The target was a DUF4242 domain-containing protein from the Terrabacteria group, possibly just one domain of it.

Target sequence: MHEQAAAEYLAECFWPGVKESDLRALDERVTASVASLAQDGGEVRYLGSLLMREDEVVLCRFEGPEASVRRVAEHAEIPFERILEASSSPWTGNQREEIER

Starting minibinder: SNGDEEEFLELLKEMPGIPENLYNAVKEVFESGLSTREKKEKVGKAMYKLAKFKRGGKLPKEIDEKLQSLKARLVNSEISLVEFLDEYKEIMAQ

Predicted starting complex, target first:
């Protein structure tokens, strides 16, 4: 396990009927909220969203402390049901994110 | 919408743990010009997906089979929307 402080969080949304336009609007709101809340505590980075098409579940991906991620998610009005801690294993030479460089 | 649809929405709104997006999606289906069969197909599918969502994206085989059977009975009008919801709740309580 990495000793780096930044953890990844997923705001998990059950969203039947979700459309591409919904995702664009969501991404815009999240980006704006990250920027708005960053003035003194810009600890949160938005990594984008994923749509699990068959399940109609949207995962908004963040790096940062859980409390800060929650503030952003609430400010952006992400329709999440819960926020889940996650970690990723970069493919091959992408270890730089947390381990090197 | 009809009386069965309105009763279903009322019951759904009162169920604990129902996502707002699900309630809104069902309401939109009922307010659409879709046929009764199409509405039941969409509602059954949405409720099935909710069951998977609540179980972490995977359903035990027995639960999956019961929910698929239940959805088919709804779509074929073998049960009403309210009867569907009652049985859905029983299956999800297992």
């Amino acid at each position: 396990m990495h000793e780096q402080a930044a953890a990844e969080y997923l705001a998990e949304c059950f969203w039947p009927g979700v459309k591409e336009s919904d995702l664009r609007a969501l991404d815009e709101r999240v980006t704006a909220s990250v920027a708005s809340l960053a003035q003194d505590g810009g600890e949160v980075r938005y990594l984008g969203s994923l749509l699990m098409r068959e399940d109609e579940v949207v995962l908004c991906r963040f790096e940062g402390p859980e409390a800060s991620v929650r503030r952003v998610a609430e400010h952006a009005e992400i329709p999440f049901e819960r926020i889940l801690e996650a970690s990723s294993s970069p493919w091959t030479g992408n270890q730089r994110e947390e381990i090197e460089r | 919408s009809n009386g069965d649809e309105e009763e279903f929405l009322e019951l759904l709104k009162e169920m604990p743990g129902i996502p707002e997006n699900l309630y809104n999606a069902v309401k939109e289906v009922f307010e659409s010009g879709l046929s009764t069969r199409e509405k039941k197909e969409k509602v059954g599918k949405a409720m099935y997906k909710l069951a998977k969502f609540k179980r972490g994206g995977k359903l035990p085989k027995e639960i999956d089979e019961k929910l698929q059977s239940l959805k088919a009975r709804l779509v074929n009008s073998e049960i009403s929307l309210v009867e569907f919801l009652d049985e859905y709740k029983e299956i999800m309580a297992q």

All structures and binding effects described here came from computation, and none was measured.

The first mutant carried Leu22→Asn in the binder's second helix, and computed binding went down sharply. Leucine had rested against the target's Phe14 and Pro16, whereas asparagine reached only Phe14. A polar amide was probably a poor partner for those nonpolar rings. The starting design remained the incumbent, the best so far and the basis for the next mutant.

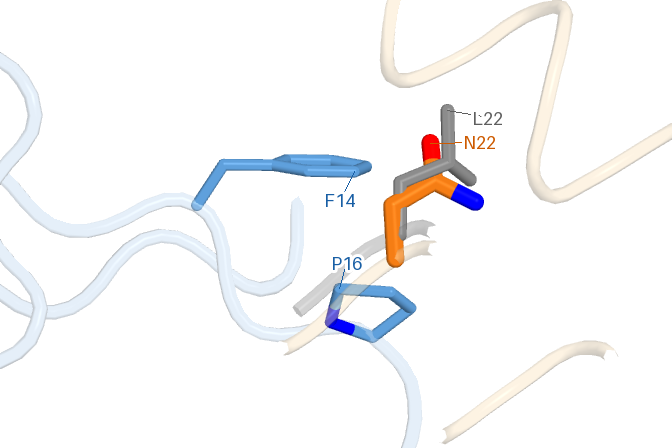
Leu22→Asn beside the target's Phe14 and Pro16, with the old side chain in gray, the new one in orange and target residues in blue. These views use one predicted model apiece and draw its polar contacts as dashes; a bond that most other predictions lack is treated as absent in the text.

Phe53→Tyr, in the third helix, was predicted to be tolerated, with no real change. Like phenylalanine, tyrosine lay against the target's strand residues Glu12, Phe14, Val57 and Glu81, and it added a hydrogen bond to Glu12. That bond may only have repaid the cost of taking polar groups out of water. The incumbent kept phenylalanine.

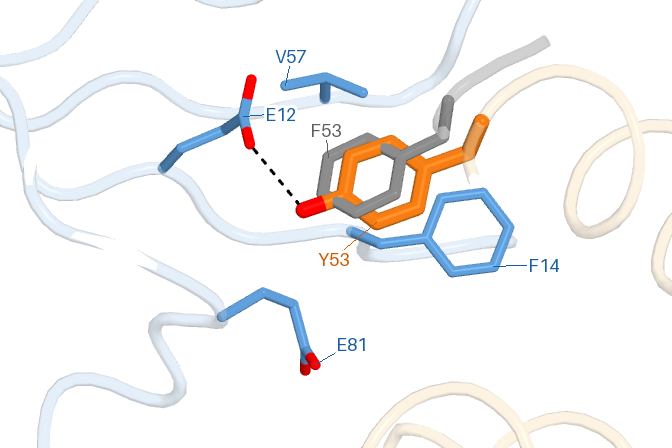
Phe53→Tyr with the target's Glu12, Phe14, Val57 and Glu81.

Computed binding held level with Pro60→Ser. Neither residue made lasting contact with the target from this binder loop, and the substitution was not kept.

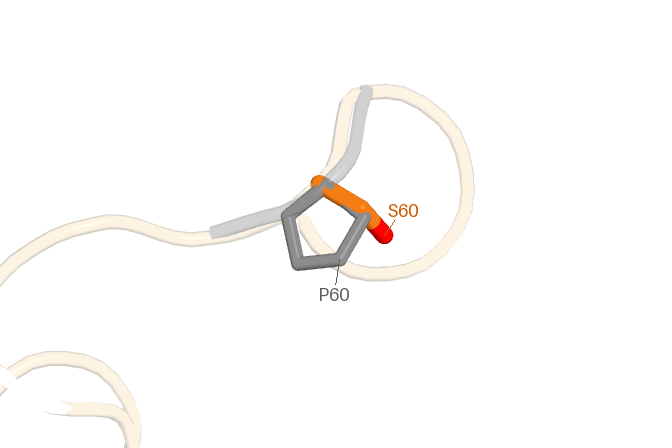
Pro60→Ser, with no target residue close enough to draw.

Leu22→Ile was predicted to be damaging. Isoleucine still met the target's Phe14 but lost Pro16. It is as large and as hydrophobic as leucine but branches closer to the backbone, so shape appeared to matter here as well as polarity. Leucine stayed.

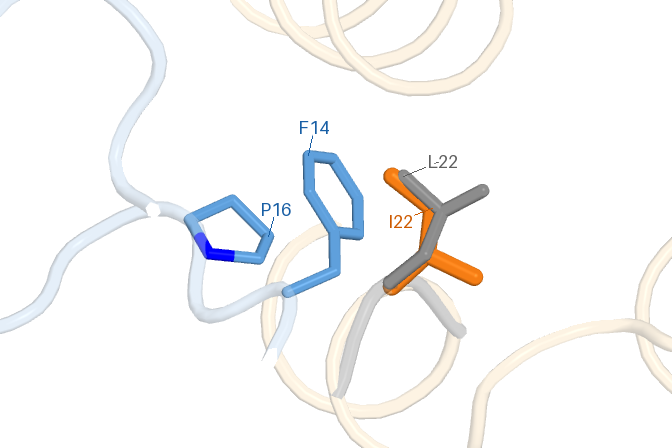
Leu22→Ile next to the target's Phe14 and Pro16.

With Lys49→Ala, in the third helix, computed binding fell steeply. Lysine had leaned on the target's Phe14, hydrogen-bonded to the backbone of Glu54 and formed a salt bridge with Glu56. Alanine has neither the reach nor the charge for that role. The mutant could not be placed reliably on the target and was discarded.

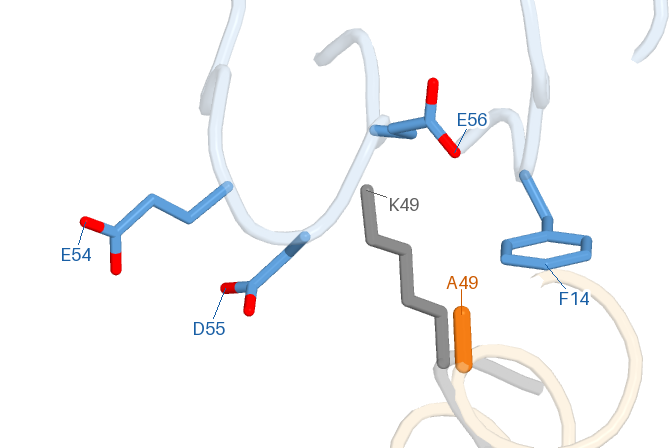
Lys49→Ala with the target's Phe14, Glu54, Asp55 and Glu56.

Ala46→Val, also in the third helix, was predicted to be tolerated. Alanine had only grazed the target's Phe14, while valine settled against both Phe14 and Pro16. The added contact brought no clear benefit, so the incumbent retained alanine.

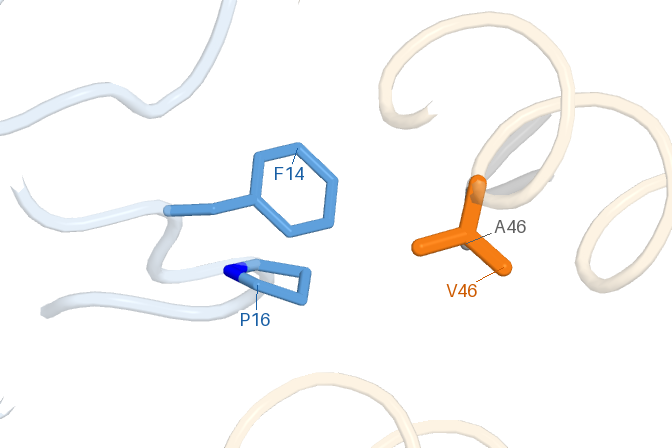
Ala46→Val near the target's Phe14 and Pro16.

The substitution Lys49→Phe was predicted to be severely damaging and was dropped. No dependable bound arrangement emerged. Phenylalanine offers ample nonpolar surface, but it cannot reproduce lysine's bonds to the target's Glu54 backbone and Glu56, which suggested that bulk was no replacement for a charged tip.

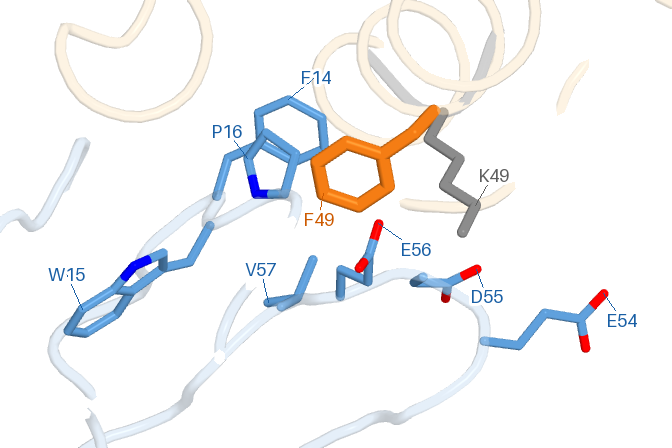
Lys49→Phe laid onto the earlier design's pose, with target residues including Phe14, Glu54, Asp55 and Glu56.

Computed binding went down heavily for Phe53→Asn. The original ring had spanned the target's Glu12, Phe14, Val57 and Glu81, whereas the mutant's position on the target was uncertain. A short, polar side chain presumably could not cover that patch, and phenylalanine remained.

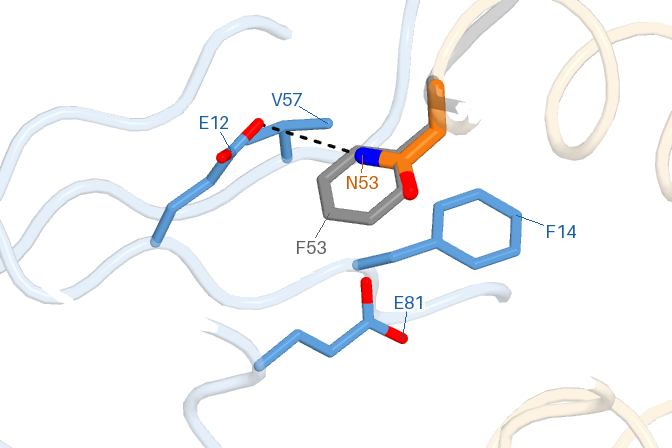
Phe53→Asn with the target's Glu12, Phe14, Val57 and Glu81.

Lys49→Val brought a large drop in computed binding and was rejected. Once more, the complex could not be modelled with confidence. Alanine, phenylalanine and valine differ in size and shape, but all lack lysine's amino group, making the loss of its bonds to the target's Glu54 and Glu56 the likeliest shared cause.

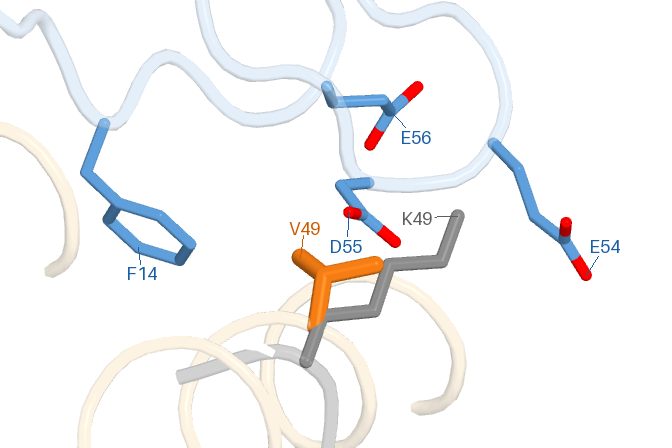
Lys49→Val beside the target's Phe14, Glu54, Asp55 and Glu56.

Leu50→Trp, in the third helix, was predicted to be advantageous. Leucine had touched only the target's Phe14, while tryptophan extended to Glu81 as well, its broad ring plausibly covering more of the strand surface. Elsewhere, the binder's Glu28 gained a salt bridge with the target's Lys19, and the binder's Pro19 lost contact with Phe14, so the benefit may not have been purely local. This mutant became the incumbent.

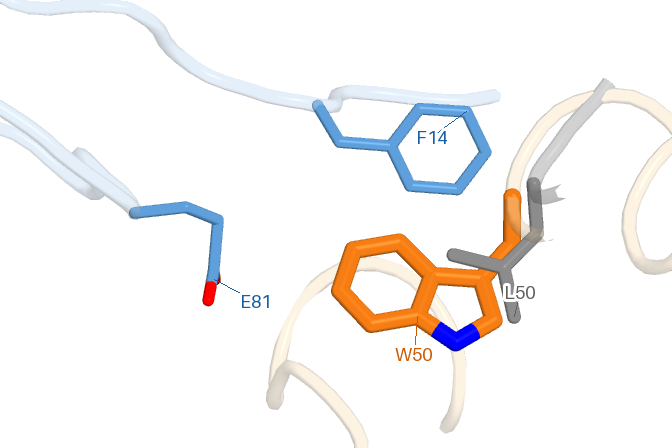
Leu50→Trp with the target's Phe14 and Glu81.

Computed binding went down when Ala25→Val was made in the second helix. Both residues touched the target's Pro16, but the binder's Asn21 lost its contact with the target's Pro79, and the Glu28 salt bridge to Lys19 disappeared. The bulkier side chain may have nudged this helix away from the target. Alanine was retained.

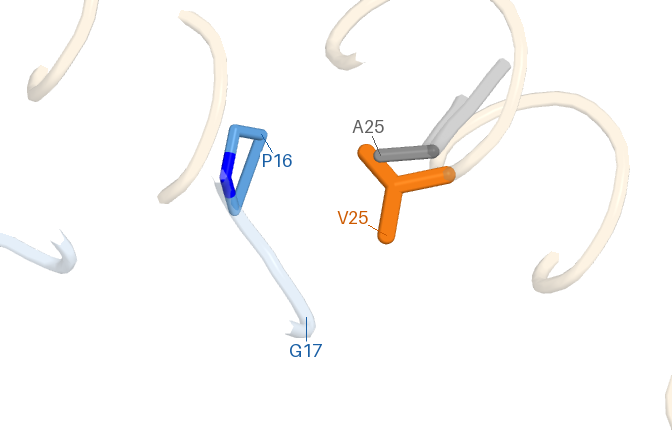
Ala25→Val next to the target's Pro16 and Gly17.

Asn21→Pro, near the start of the second helix, made computed binding go up. Proline gave up asparagine's hydrogen bond to the backbone of the target's Phe14 but stayed against Trp15 and Pro79. The binder's Leu22 also regained a contact with Pro16 that had lapsed in the incumbent. Proline is often comfortable in a helix's first turn, and its compact ring probably suited the neighboring target rings. The new incumbent carried both Pro21 and Trp50.

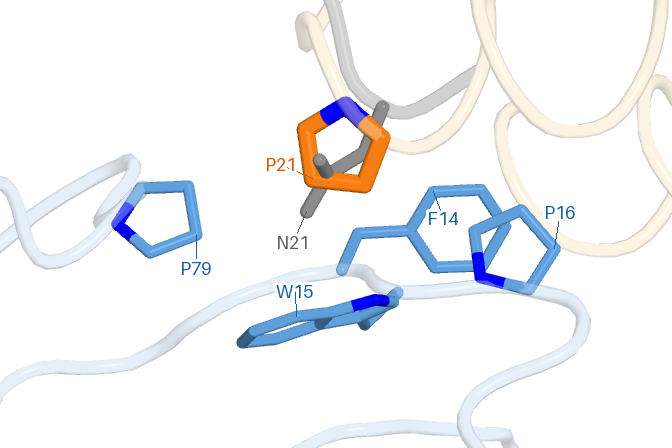
Asn21→Pro with the target's Phe14, Trp15, Pro16 and Pro79.

Pro21→Tyr was predicted to be strongly damaging. Tyrosine kept the contacts with the target's Trp15 and Pro79 and added Phe14, but the binder's Glu28 lost its salt bridge to Lys19. A ring this large may have shifted the helix in a way that the smaller asparagine and proline did not. Proline stayed.

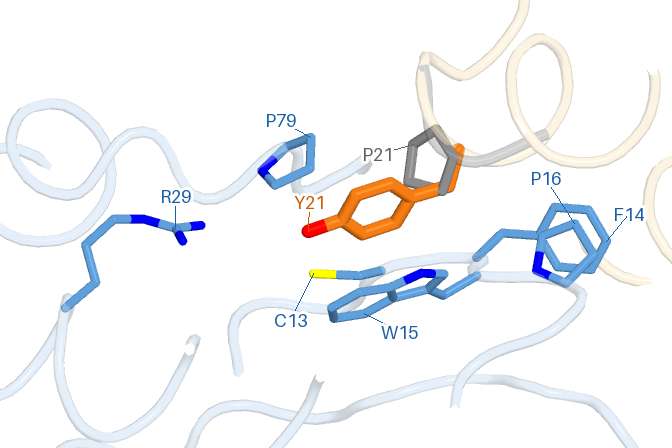
Pro21→Tyr among target residues including Phe14, Trp15, Pro16 and Pro79.

For Phe53→Met, computed binding went down markedly. In the incumbent, phenylalanine now also lay against the target's Arg82 and hydrogen-bonded to it through the binder's backbone. Methionine kept Glu12, Phe14 and Glu81 but lost Val57 and Arg82, and the binder's Trp50 parted from Glu81. A flexible hydrophobic chain apparently could not stand in for a flat ring, and the mutant was set aside.

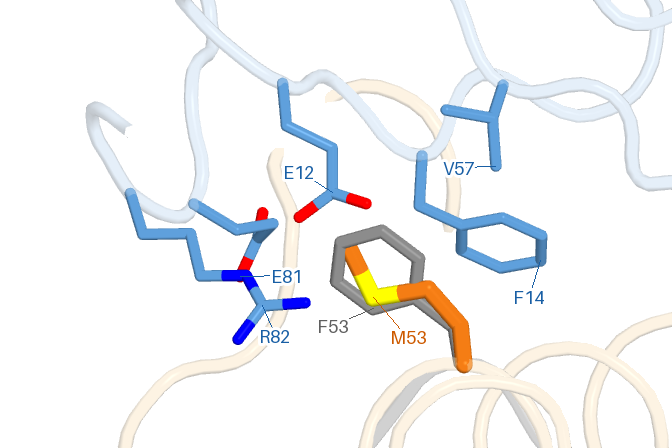
Phe53→Met with the target's Glu12, Phe14, Val57, Glu81 and Arg82.

Val26→Thr was predicted to be tolerated, leaving the incumbent unchanged. These similarly shaped residues occupied a second-helix position that had no persistent contact with the target.

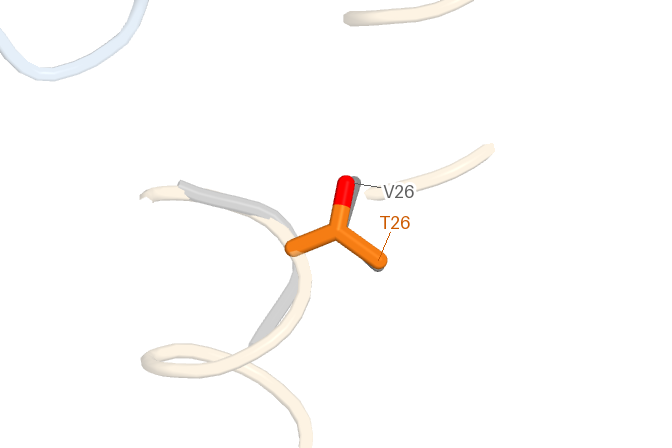
Val26→Thr, with no target residue near enough to show.

Ala72→Lys, in the fourth helix, left computed binding essentially where it was. Neither residue engaged the target steadily, so the added charge had no evident partner there. It was not carried forward.

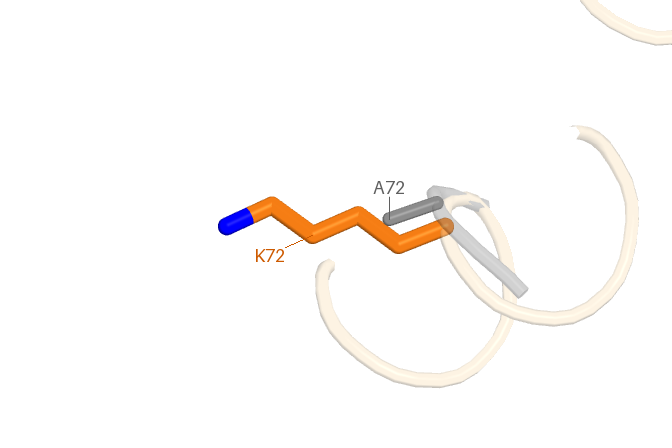
Ala72→Lys, with no target residue within drawing range.

The Phe53→Gln mutant showed a steep fall in computed binding and was discarded. Glutamine hydrogen-bonded to the target's Glu12 and touched Phe14, but gave up Val57, Glu81 and Arg82, while the binder's Trp50 again lost Glu81. Tyrosine had also bonded to Glu12 and had been tolerated, which pointed to the aromatic ring as the important feature.

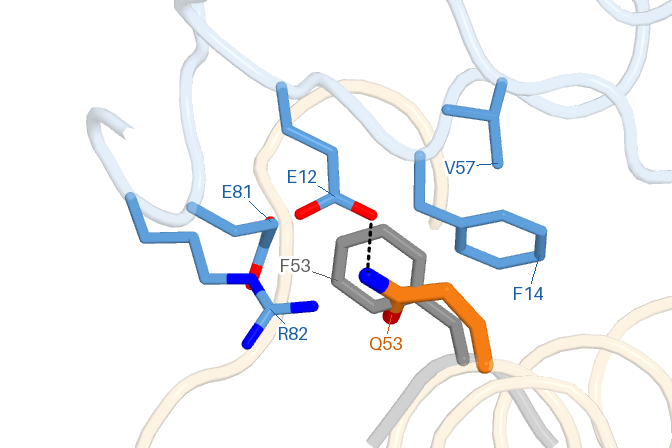
Phe53→Gln beside the target's Glu12, Phe14, Val57, Glu81 and Arg82.

Gly17→Asn was predicted to be neutral and was not adopted. From this binder loop, both residues only brushed the target's Glu81, and the new amide formed no steady bond with it.

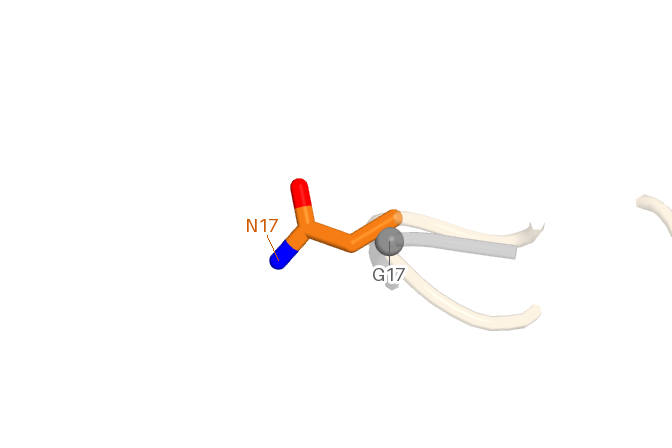
Gly17→Asn, with no target residue close enough to appear.

Leu22→Val was predicted to be damaging, so leucine stayed. Valine touched the target's Phe14 and Pro16 just as leucine had, so the contacts alone did not explain the loss. Like isoleucine, valine branches next to the backbone, which may have worsened the fit or made the helix less stable.

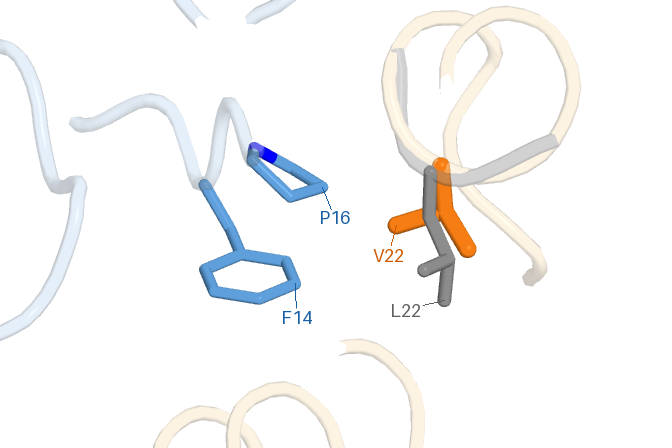
Leu22→Val with the target's Phe14 and Pro16.

The best design overall combined Leu50→Trp and Asn21→Pro. Its interface was modelled with confidence, and its predicted binding was far better than that of the starting design.

Final minibinder: SNGDEEEFLELLKEMPGIPEPLYNAVKEVFESGLSTREKKEKVGKAMYKWAKFKRGGKLPKEIDEKLQSLKARLVNSEISLVEFLDEYKEIMAQ

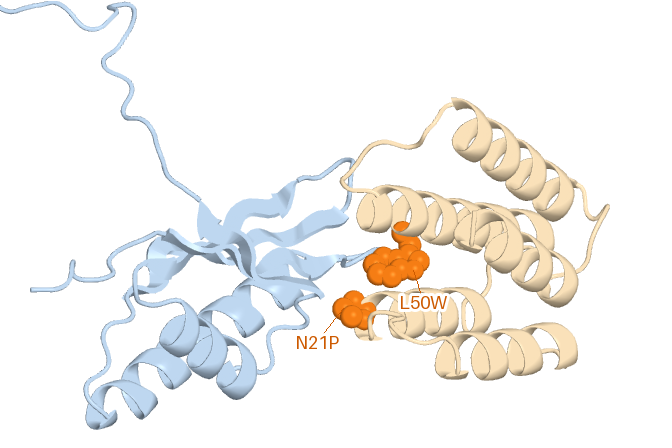
The whole final complex, with the target in pale blue, the binder in pale orange and the side chains that differ from the start as orange spheres.

Taken together, the predictions favored a binder that surrounded the target's Phe14 with Leu22, Lys49, Trp50 and Phe53. Position 53 needed an aromatic ring, phenylalanine or tyrosine, across the strand surface formed by Glu12, Phe14, Val57 and Glu81. Position 50 did better with tryptophan, which reached from Phe14 to Glu81 alongside the binder's Pro19. Position 49 called for lysine, whose long chain and positive tip engaged Phe14, the Glu54 backbone and Glu56.

Along the binder's second helix, the predictions favored a close fit to the target's loops: proline at 21 against Trp15 and Pro79, leucine at 22 against Phe14 and Pro16, and a small alanine at 25 against Pro16. The binder's Glu28 paired with the target's Lys19, although its contribution was never tested separately.

The choices to avoid, by these predictions, were nonpolar replacements at binder position 49, nonaromatic residues at 53, asparagine, isoleucine or valine at 22, and extra bulk at 21 or 25. The substitutions tried at 17, 26, 46, 60 and 72 made little difference, and an added contact or hydrogen bond did not by itself raise computed binding.